A nanobody against a Perkinsus AAA+ ATPase domain-containing protein

The target, possibly a single domain of this protein, had the sequence: MKYLITGAPGVGKTTLCLKVLGELQKAGVPCQGFITKEVRNPETHSRDGFDLISLDGGIHVPLARIGYPGPRVGRYGVCLDDFERNALPLLDAMHAERKDGCVVILDEIGKMESCSEQFEPKALRILTGRRPCLATIAQKGGGVIAAAKKLAGINLIEVTPSNRDKLVSELYLNLCRDC

The starting nanobody was: DVQLVESGGGLVQAGGSLRLSCAASGFTISTSVMYWGRQAPGKGREWVSGIYGNGGVTAYASSVKGRFTISRDNAKNTLYLQMNNLKPEDTALYYCVKDGFSLQALIRGEPPTYYWGQGTQVTVSS

Predicted starting complex, target first:
């Protein structure tokens, strides 16, 4: 099963992804991939950017920061060199391992990740592989964002405030079925 | 078991330099997100600078950018703050800070936490 979770910014896509990940972990289902975490100033609470964190804990790097000299997405500069140095090898390693029943988590196939031209073919290769996948994806965008939504066998789900809590068990059970 | 011990503070003339150190124990700084914070007299705590585990990406508050440099020595498990061109408004108690991030805590939806050291005083005279 291949799931792409889309929805408005701030609707809870990452939270849904984390809850499903928690249920998979409780069930002893192995997971690989990465998540994004917002970074806030601990004193002002303003959002300074985003980090990319691998599920094995081996990678924790900035994805984007306000004022960083890199490709722009909104107020943020994308930390492109760090992303390509860390996330692309992770995707290559996940593809090479070929662990059946290991769920792939990609949070997010978004505008920041799309700044990397190398990301698109590697992400699409993962999404067309054998392993069950849960990915969050930007609501709008070209490149890998548009290409991923067109893949055969993809279940595109829009998350809303009304359905997000019910989706946790549905996604968990369907991803476990392929384990 | 997280312990953070700051040192290197003192009295310095405006325009001068100091290097702060933070000896860390109970965790590995090379895979942690570390910050320097400060508290000026009569003010709340202020974030100053951060450094991230992989890759060593740094960030700075606008008030110190270009004057302060955060760094670390992973072999010594020690965080540094090089402070140049110091100004009287830099006078504060400086704290080493560990981001309490845990992937499992994030999955459980727990709020962010931070661990602060006791601090080292920096006083910049005019």

The site centred on target strands carrying Lys37, Asp51, Ile53, His60, Pro62 and Arg65, flanked by helices bearing Leu18, Leu21 and Asp82 and by a loop bearing Pro42 and Glu43. Residues were numbered sequentially along each chain, without an antibody scheme. All structures and effects described here came from computation, and none was checked by experiment. Each step mutated the best design so far, called the reference.

Step 1. Tyr52Pro replaced a CDR2 tyrosine that packed against the target's Pro62 and Arg65 and hydrogen-bonded to that arginine. The mutation was predicted to be detrimental to binding, relative to the reference. The model could no longer place the nanobody with confidence. Proline offers neither an aromatic face nor a hydrogen-bond donor, and it may also have strained the loop.

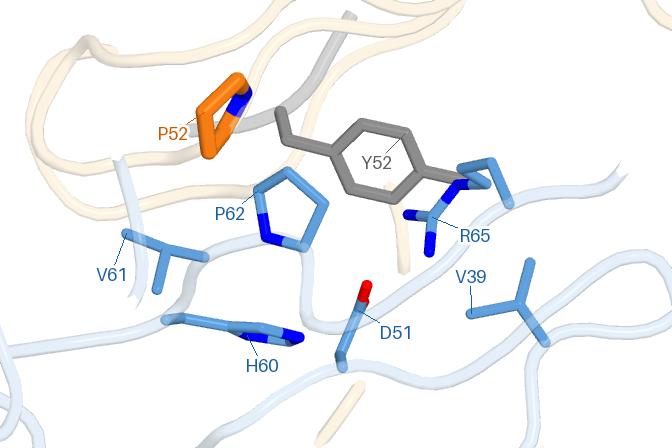
Tyr52Pro near the target's Pro62 and Arg65, with the old side chain gray, the new one orange and target residues blue. Only one of the repeated predictions is pictured each time, with dashes for its possible hydrogen bonds; the discussion ignores those that don't recur across predictions.

Step 2. Tyr52Trp changed the same tyrosine beside the target's Pro62 and Arg65. Per the model, binding moved upward, and this design became the reference. The tryptophan kept both neighbours, reached the target's His60 and Val61, and hydrogen-bonded to its Asp51. The larger ring probably covered the strand surface better while offering its NH to the carboxylate.

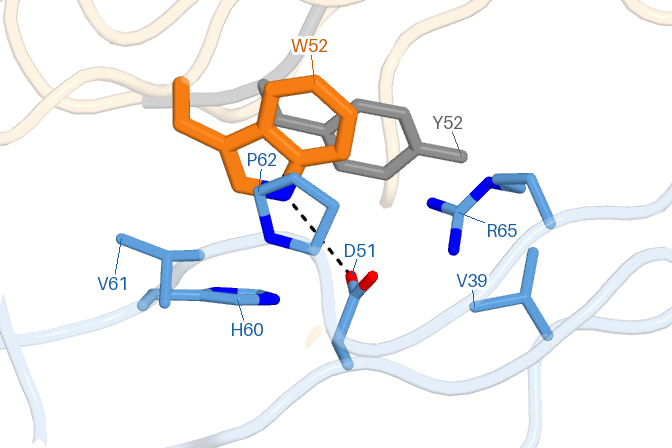
Tyr52Trp among the target's Asp51, His60, Val61, Pro62 and Arg65.

Step 3. Val57Thr, Leu106Trp and Thr113Glu came together. Val57 in CDR2 had rested on the target's Val61 and Pro62; in CDR3, Leu106 had touched the target's Leu18, and Thr113 had no steady partner. The trio made predicted binding much stronger, and all three were carried forward. Thr57 stayed on Pro62 and hydrogen-bonded to the target's Asp82, Trp106 spread across the target's Thr14, Leu18, Ile35 and Lys37, and Glu113 made no steady contact. The new hydrogen bond and broader packing were both plausible causes, but this step could not separate them.

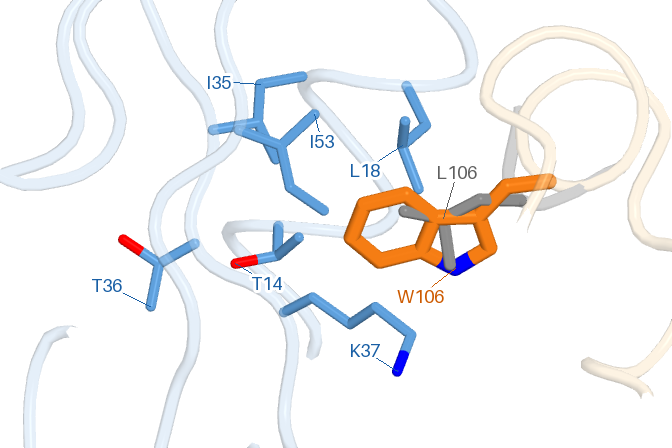
Leu106Trp beside the target's Thr14, Leu18, Ile35 and Lys37.

Step 4. Thr57Trp replaced the threonine that touched the target's Pro62 and bonded to its Asp82. It was likely to be very detrimental to binding, and the reference stayed. The tryptophan lay against the target's Pro62, Arg65 and Tyr68, but the Asp82 bond disappeared, as did a salt bridge from framework Arg45 to the target's Glu43. The position seemed to suit a small polar side chain better than a bulky ring.

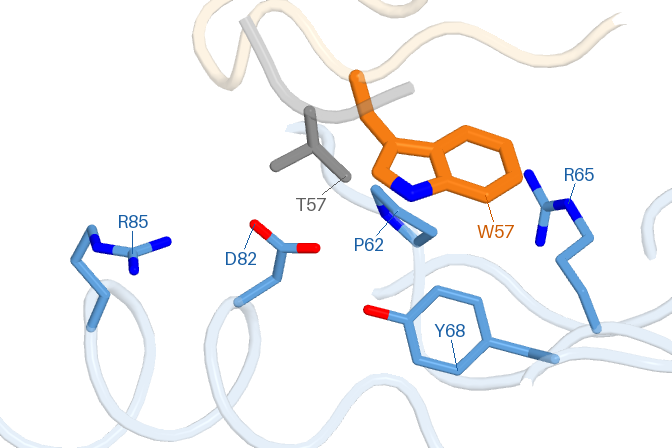
Thr57Trp near the target's Pro62, Arg65, Tyr68 and Asp82.

Step 5. Asn54Val altered a CDR2 asparagine that hydrogen-bonded to the target backbone at Gly58 and His60 and touched Ile59 and Val61. Modelled binding moved sharply downward. Valine found no lasting partner, and the nanobody's Trp52 lost its bond to the target's Asp51. Exposed backbone needs a polar partner, so the amide had probably helped hold CDR2 in place.

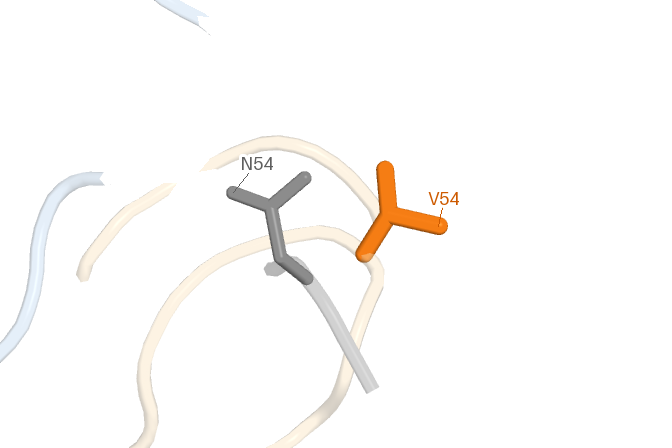
Asn54Val, with the old binder laid onto the new pose and no target residue close enough to draw.

Step 6. Thr57Ile, Phe101Val and Ile107Val were combined. Thr57 had engaged the target's Pro62 and Asp82; in CDR3, Phe101 had covered the target's Lys37, Ile53 and His60, and Ile107 its Leu21. The set made predicted binding much weaker. In a shifted pose, Ile57 met the target's Pro62 and Tyr68, Val101 kept only Ile53 and His60, and Val107 moved to Leu18 and Lys19. Losing the hydroxyl and shortening the CDR3 side chains could each have contributed.

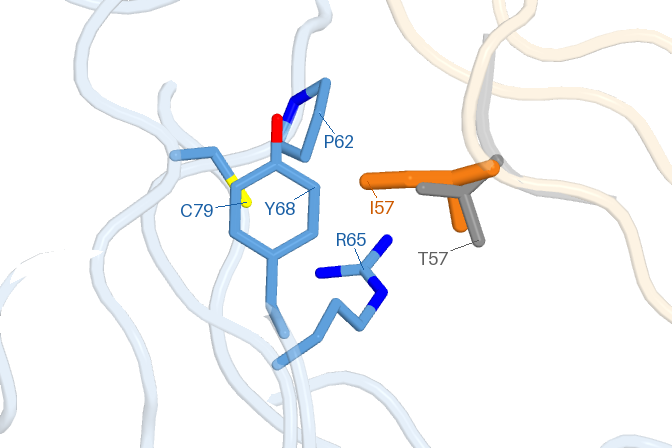
Thr57Ile near the target's Pro62, Arg65 and Tyr68, with the old binder laid onto the new pose.

Step 7. Trp106Gly removed the ring lying across the target's Thr14, Leu18, Ile35 and Lys37. It was likely to be about neutral for binding, and the reference kept its tryptophan. Glycine only grazed Leu18, but its CDR3 neighbours found new partners on the target helix: Leu103 met Leu21, Gln104 bonded to Gln25, and Ile107 reached Leu18. A more flexible loop may have compensated by resettling.

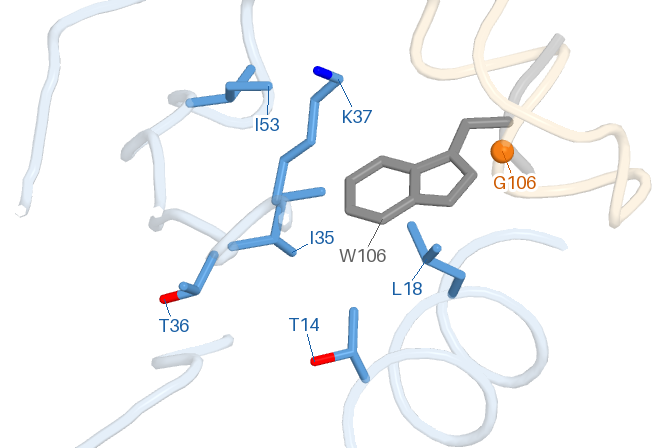
Trp106Gly near the target's Thr14, Leu18, Ile35 and Lys37.

Step 8. Thr58Met, Leu103Asn and Trp106Gln came as a group. Thr58 in CDR2 had brushed the target's Tyr68, Leu103 had rested on its Leu55, and Trp106 had covered the patch around its Leu18 and Ile35. Per the model, binding fell steeply. The pose shifted, and Met58 had no steady contact. Asn103 bonded to the target backbone at Ser54 and Leu55, and both it and Gln106 touched Leu18. Polar amides may have suited this greasy surface poorly, though no single mutation could be blamed.

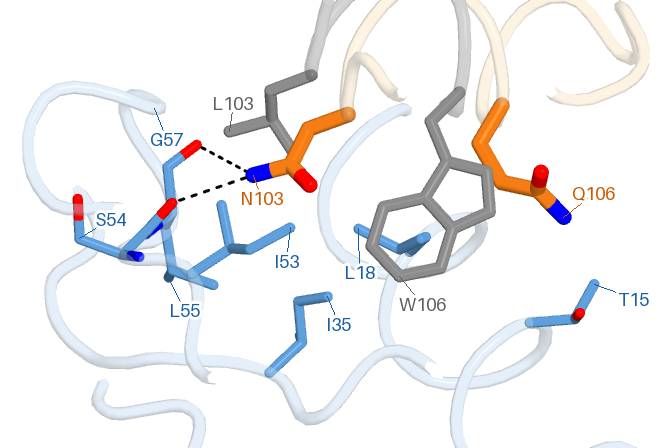
Leu103Asn and Trp106Gln near the target's Leu18, Ile35, Ser54 and Leu55.

Step 9. Tyr35Phe took the hydroxyl from a CDR1 tyrosine that only lightly touched the target's Val39, Asp51 and Arg65. This made predicted binding much weaker. Phenylalanine had no steady contact, and framework Trp47 lost its hydrogen bond to the target's Arg40 backbone. Such faint original contacts hardly explained the size of the loss, although a hydroxyl would plausibly suit the charged surroundings.

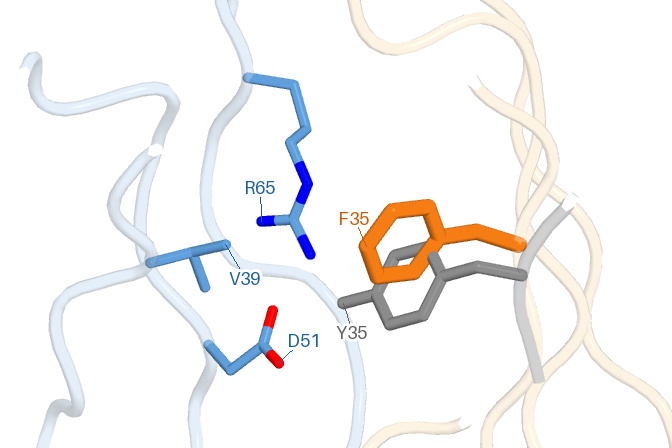
Tyr35Phe near the target's Val39, Asp51 and Arg65.

Step 10. Phe101Leu exchanged the CDR3 ring that sat on the target's Lys37, Ile53 and His60. It was predicted to be beneficial for binding and entered the reference. Leucine kept the same partners, so the contacts did not explain the gain. A smaller, more pliable hydrophobic side chain may simply have fitted better.

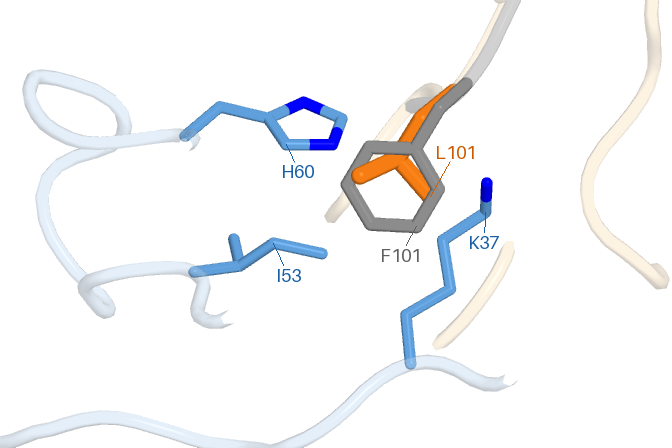
Phe101Leu against the target's Lys37, Ile53 and His60.

Step 11. Trp106Ile again replaced the ring on the target's Thr14, Leu18, Ile35 and Lys37, now with Leu101 nearby in the loop. Computed binding moved far downward. Isoleucine only skimmed the patch, and the nanobody lost hydrogen bonds that the reference now made, from Tyr35 to the target's Arg65 and from Tyr114 to its Lys37. Isoleucine perhaps offered neither tryptophan's coverage nor glycine's freedom.

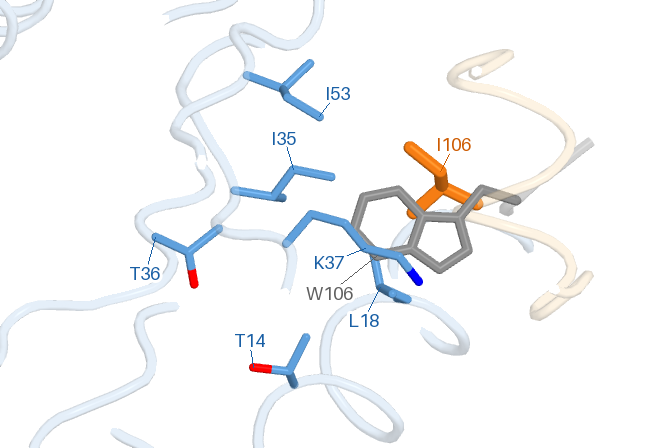
Trp106Ile near the target's Leu18, Ile35, Lys37 and Ile53.

Step 12. Trp106Ser put a small polar residue in place of that same broadly packed ring. It made predicted binding much weaker. Serine touched only the target's Leu18, and the bonds from the nanobody's Tyr35 and Trp47 were lost. Size alone could not explain this, since glycine had been tolerated. Glycine's flexibility might have mattered, or the Phe101 background in which it was tried.

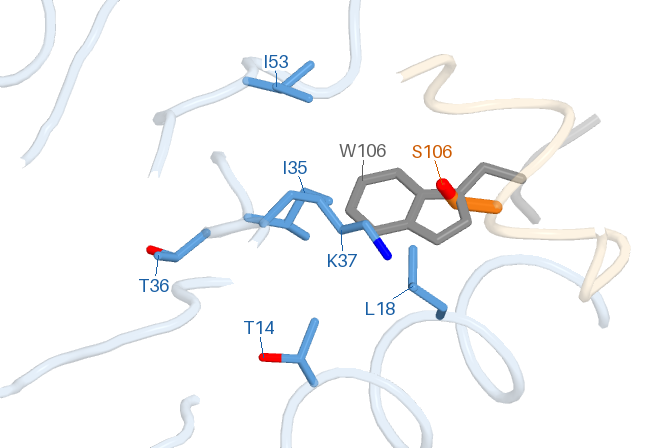
Trp106Ser near the target's Thr14, Leu18, Ile35 and Lys37.

Step 13. Trp52Leu changed the CDR2 residue that bonded to the target's Asp51 and covered His60, Val61, Pro62 and Arg65. It was likely to be strongly detrimental to binding. No reliable pose emerged. Taken with the proline and tyrosine versions, this suggested a need for a broad aromatic side chain able to donate a hydrogen bond.

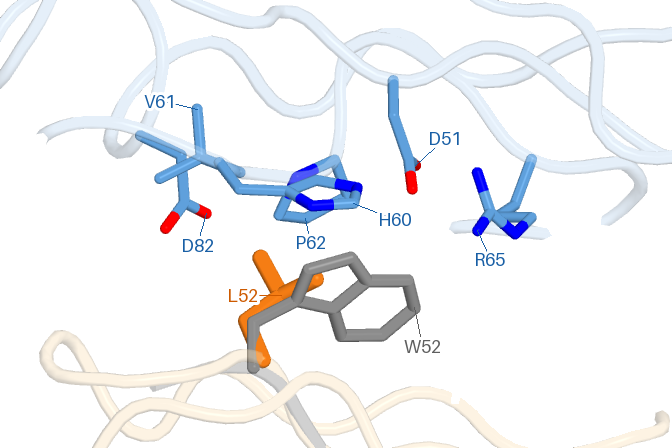
Trp52Leu near the target's Asp51, His60, Pro62 and Arg65, with the variant laid onto the earlier design's pose.

Step 14. Asp99Gln neutralised a CDR3 aspartate that formed a salt bridge with the target's Lys37 but also lay near its like-charged Asp51. Per the model, binding dropped a long way. The nanobody's placement became uncertain, leaving no new contacts to interpret. The attraction to Lys37 apparently outweighed any repulsion from Asp51.

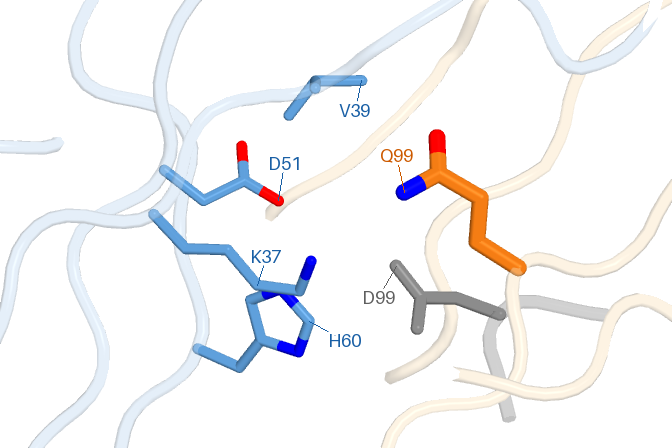
Asp99Gln near the target's Lys37 and Asp51.

Step 15. Asp99Tyr put an aromatic ring in place of the same partner of the target's Lys37. It made predicted binding much weaker, again without a trustworthy pose. Two quite different neutral side chains had fared alike, which pointed to the missing charge as the shared cause.

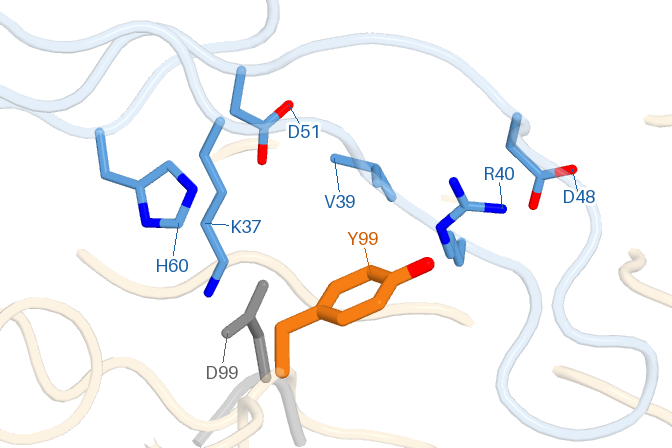
Asp99Tyr near the target's Lys37, Val39, Asp51 and His60.

Step 16. Tyr35Thr shortened the CDR1 tyrosine, which in this reference hydrogen-bonded to the target's Arg65. It was predicted to be detrimental to binding. Threonine made no steady contact, and framework Trp47 moved from the target's Arg40 and Pro42 to Arg65. With phenylalanine also unfavorable, the position seemed to need both a hydroxyl and the reach to deliver it.

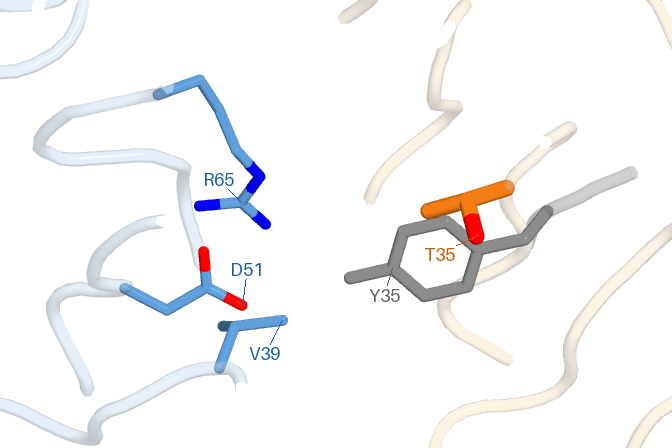
Tyr35Thr near the target's Val39, Asp51 and Arg65.

Step 17. Val33Gly removed a CDR1 side chain that leaned on the target's His60. Modelled binding moved sharply downward. Glycine had no steady contact, the pose shifted, and the nanobody's Tyr35 and Trp47 lost their hydrogen bonds to the target. The valine had probably steadied the surrounding interface as well as covering the histidine.

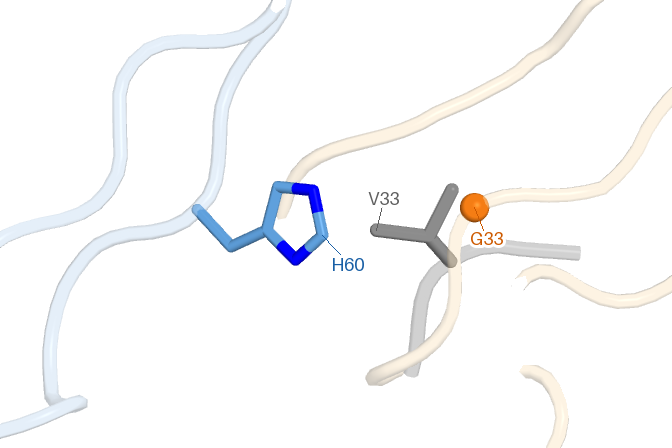
Val33Gly near the target's His60.

The best design overall was the reference from step 10, carrying Tyr52Trp, Val57Thr, Phe101Leu, Leu106Trp and Thr113Glu. It was predicted to bind far better than the start, with a confidently modelled interface.

Its sequence was: DVQLVESGGGLVQAGGSLRLSCAASGFTISTSVMYWGRQAPGKGREWVSGIWGNGGTTAYASSVKGRFTISRDNAKNTLYLQMNNLKPEDTALYYCVKDGLSLQAWIRGEPPEYYWGQGTQVTVSS

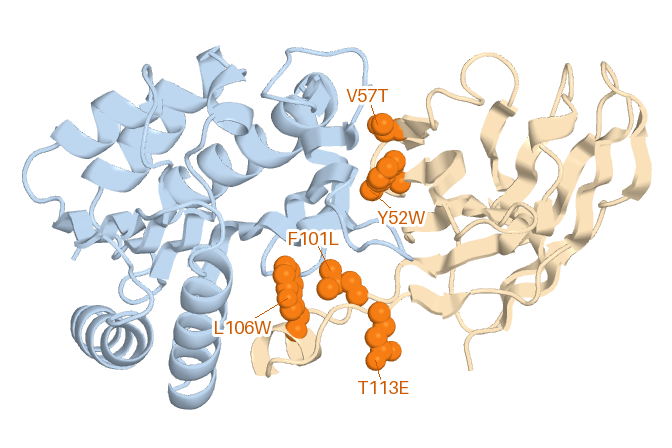
The whole final complex, with the target pale blue, the binder pale orange and side chains differing from the start as orange spheres.

For this target, the predictions favored hydrophobic packing held in register by well-placed polar groups. In CDR2, that meant tryptophan at 52 bonding to the target's Asp51, an amide at 54 for the target backbone, and a small hydroxyl side chain at 57 for Asp82. In CDR1, it meant valine at 33 against the target's His60 and tyrosine at 35 reaching Arg65. In CDR3, they favored a negative charge at 99 for the target's Lys37, leucine over phenylalanine at 101, and tryptophan at 106, although glycine was tolerated there in one background. The nanobody's Leu103 and Ile107 covered the target's Leu55 and Leu21, and framework Arg45 and Trp47 held the region from Arg40 to Glu43, but none was mutated alone. The predictions argued against proline or leucine at 52, bulk at 57, neutral residues at 99, isoleucine or serine at 106, and stripping away the polar groups at 35 and 54 or the side chain at 33.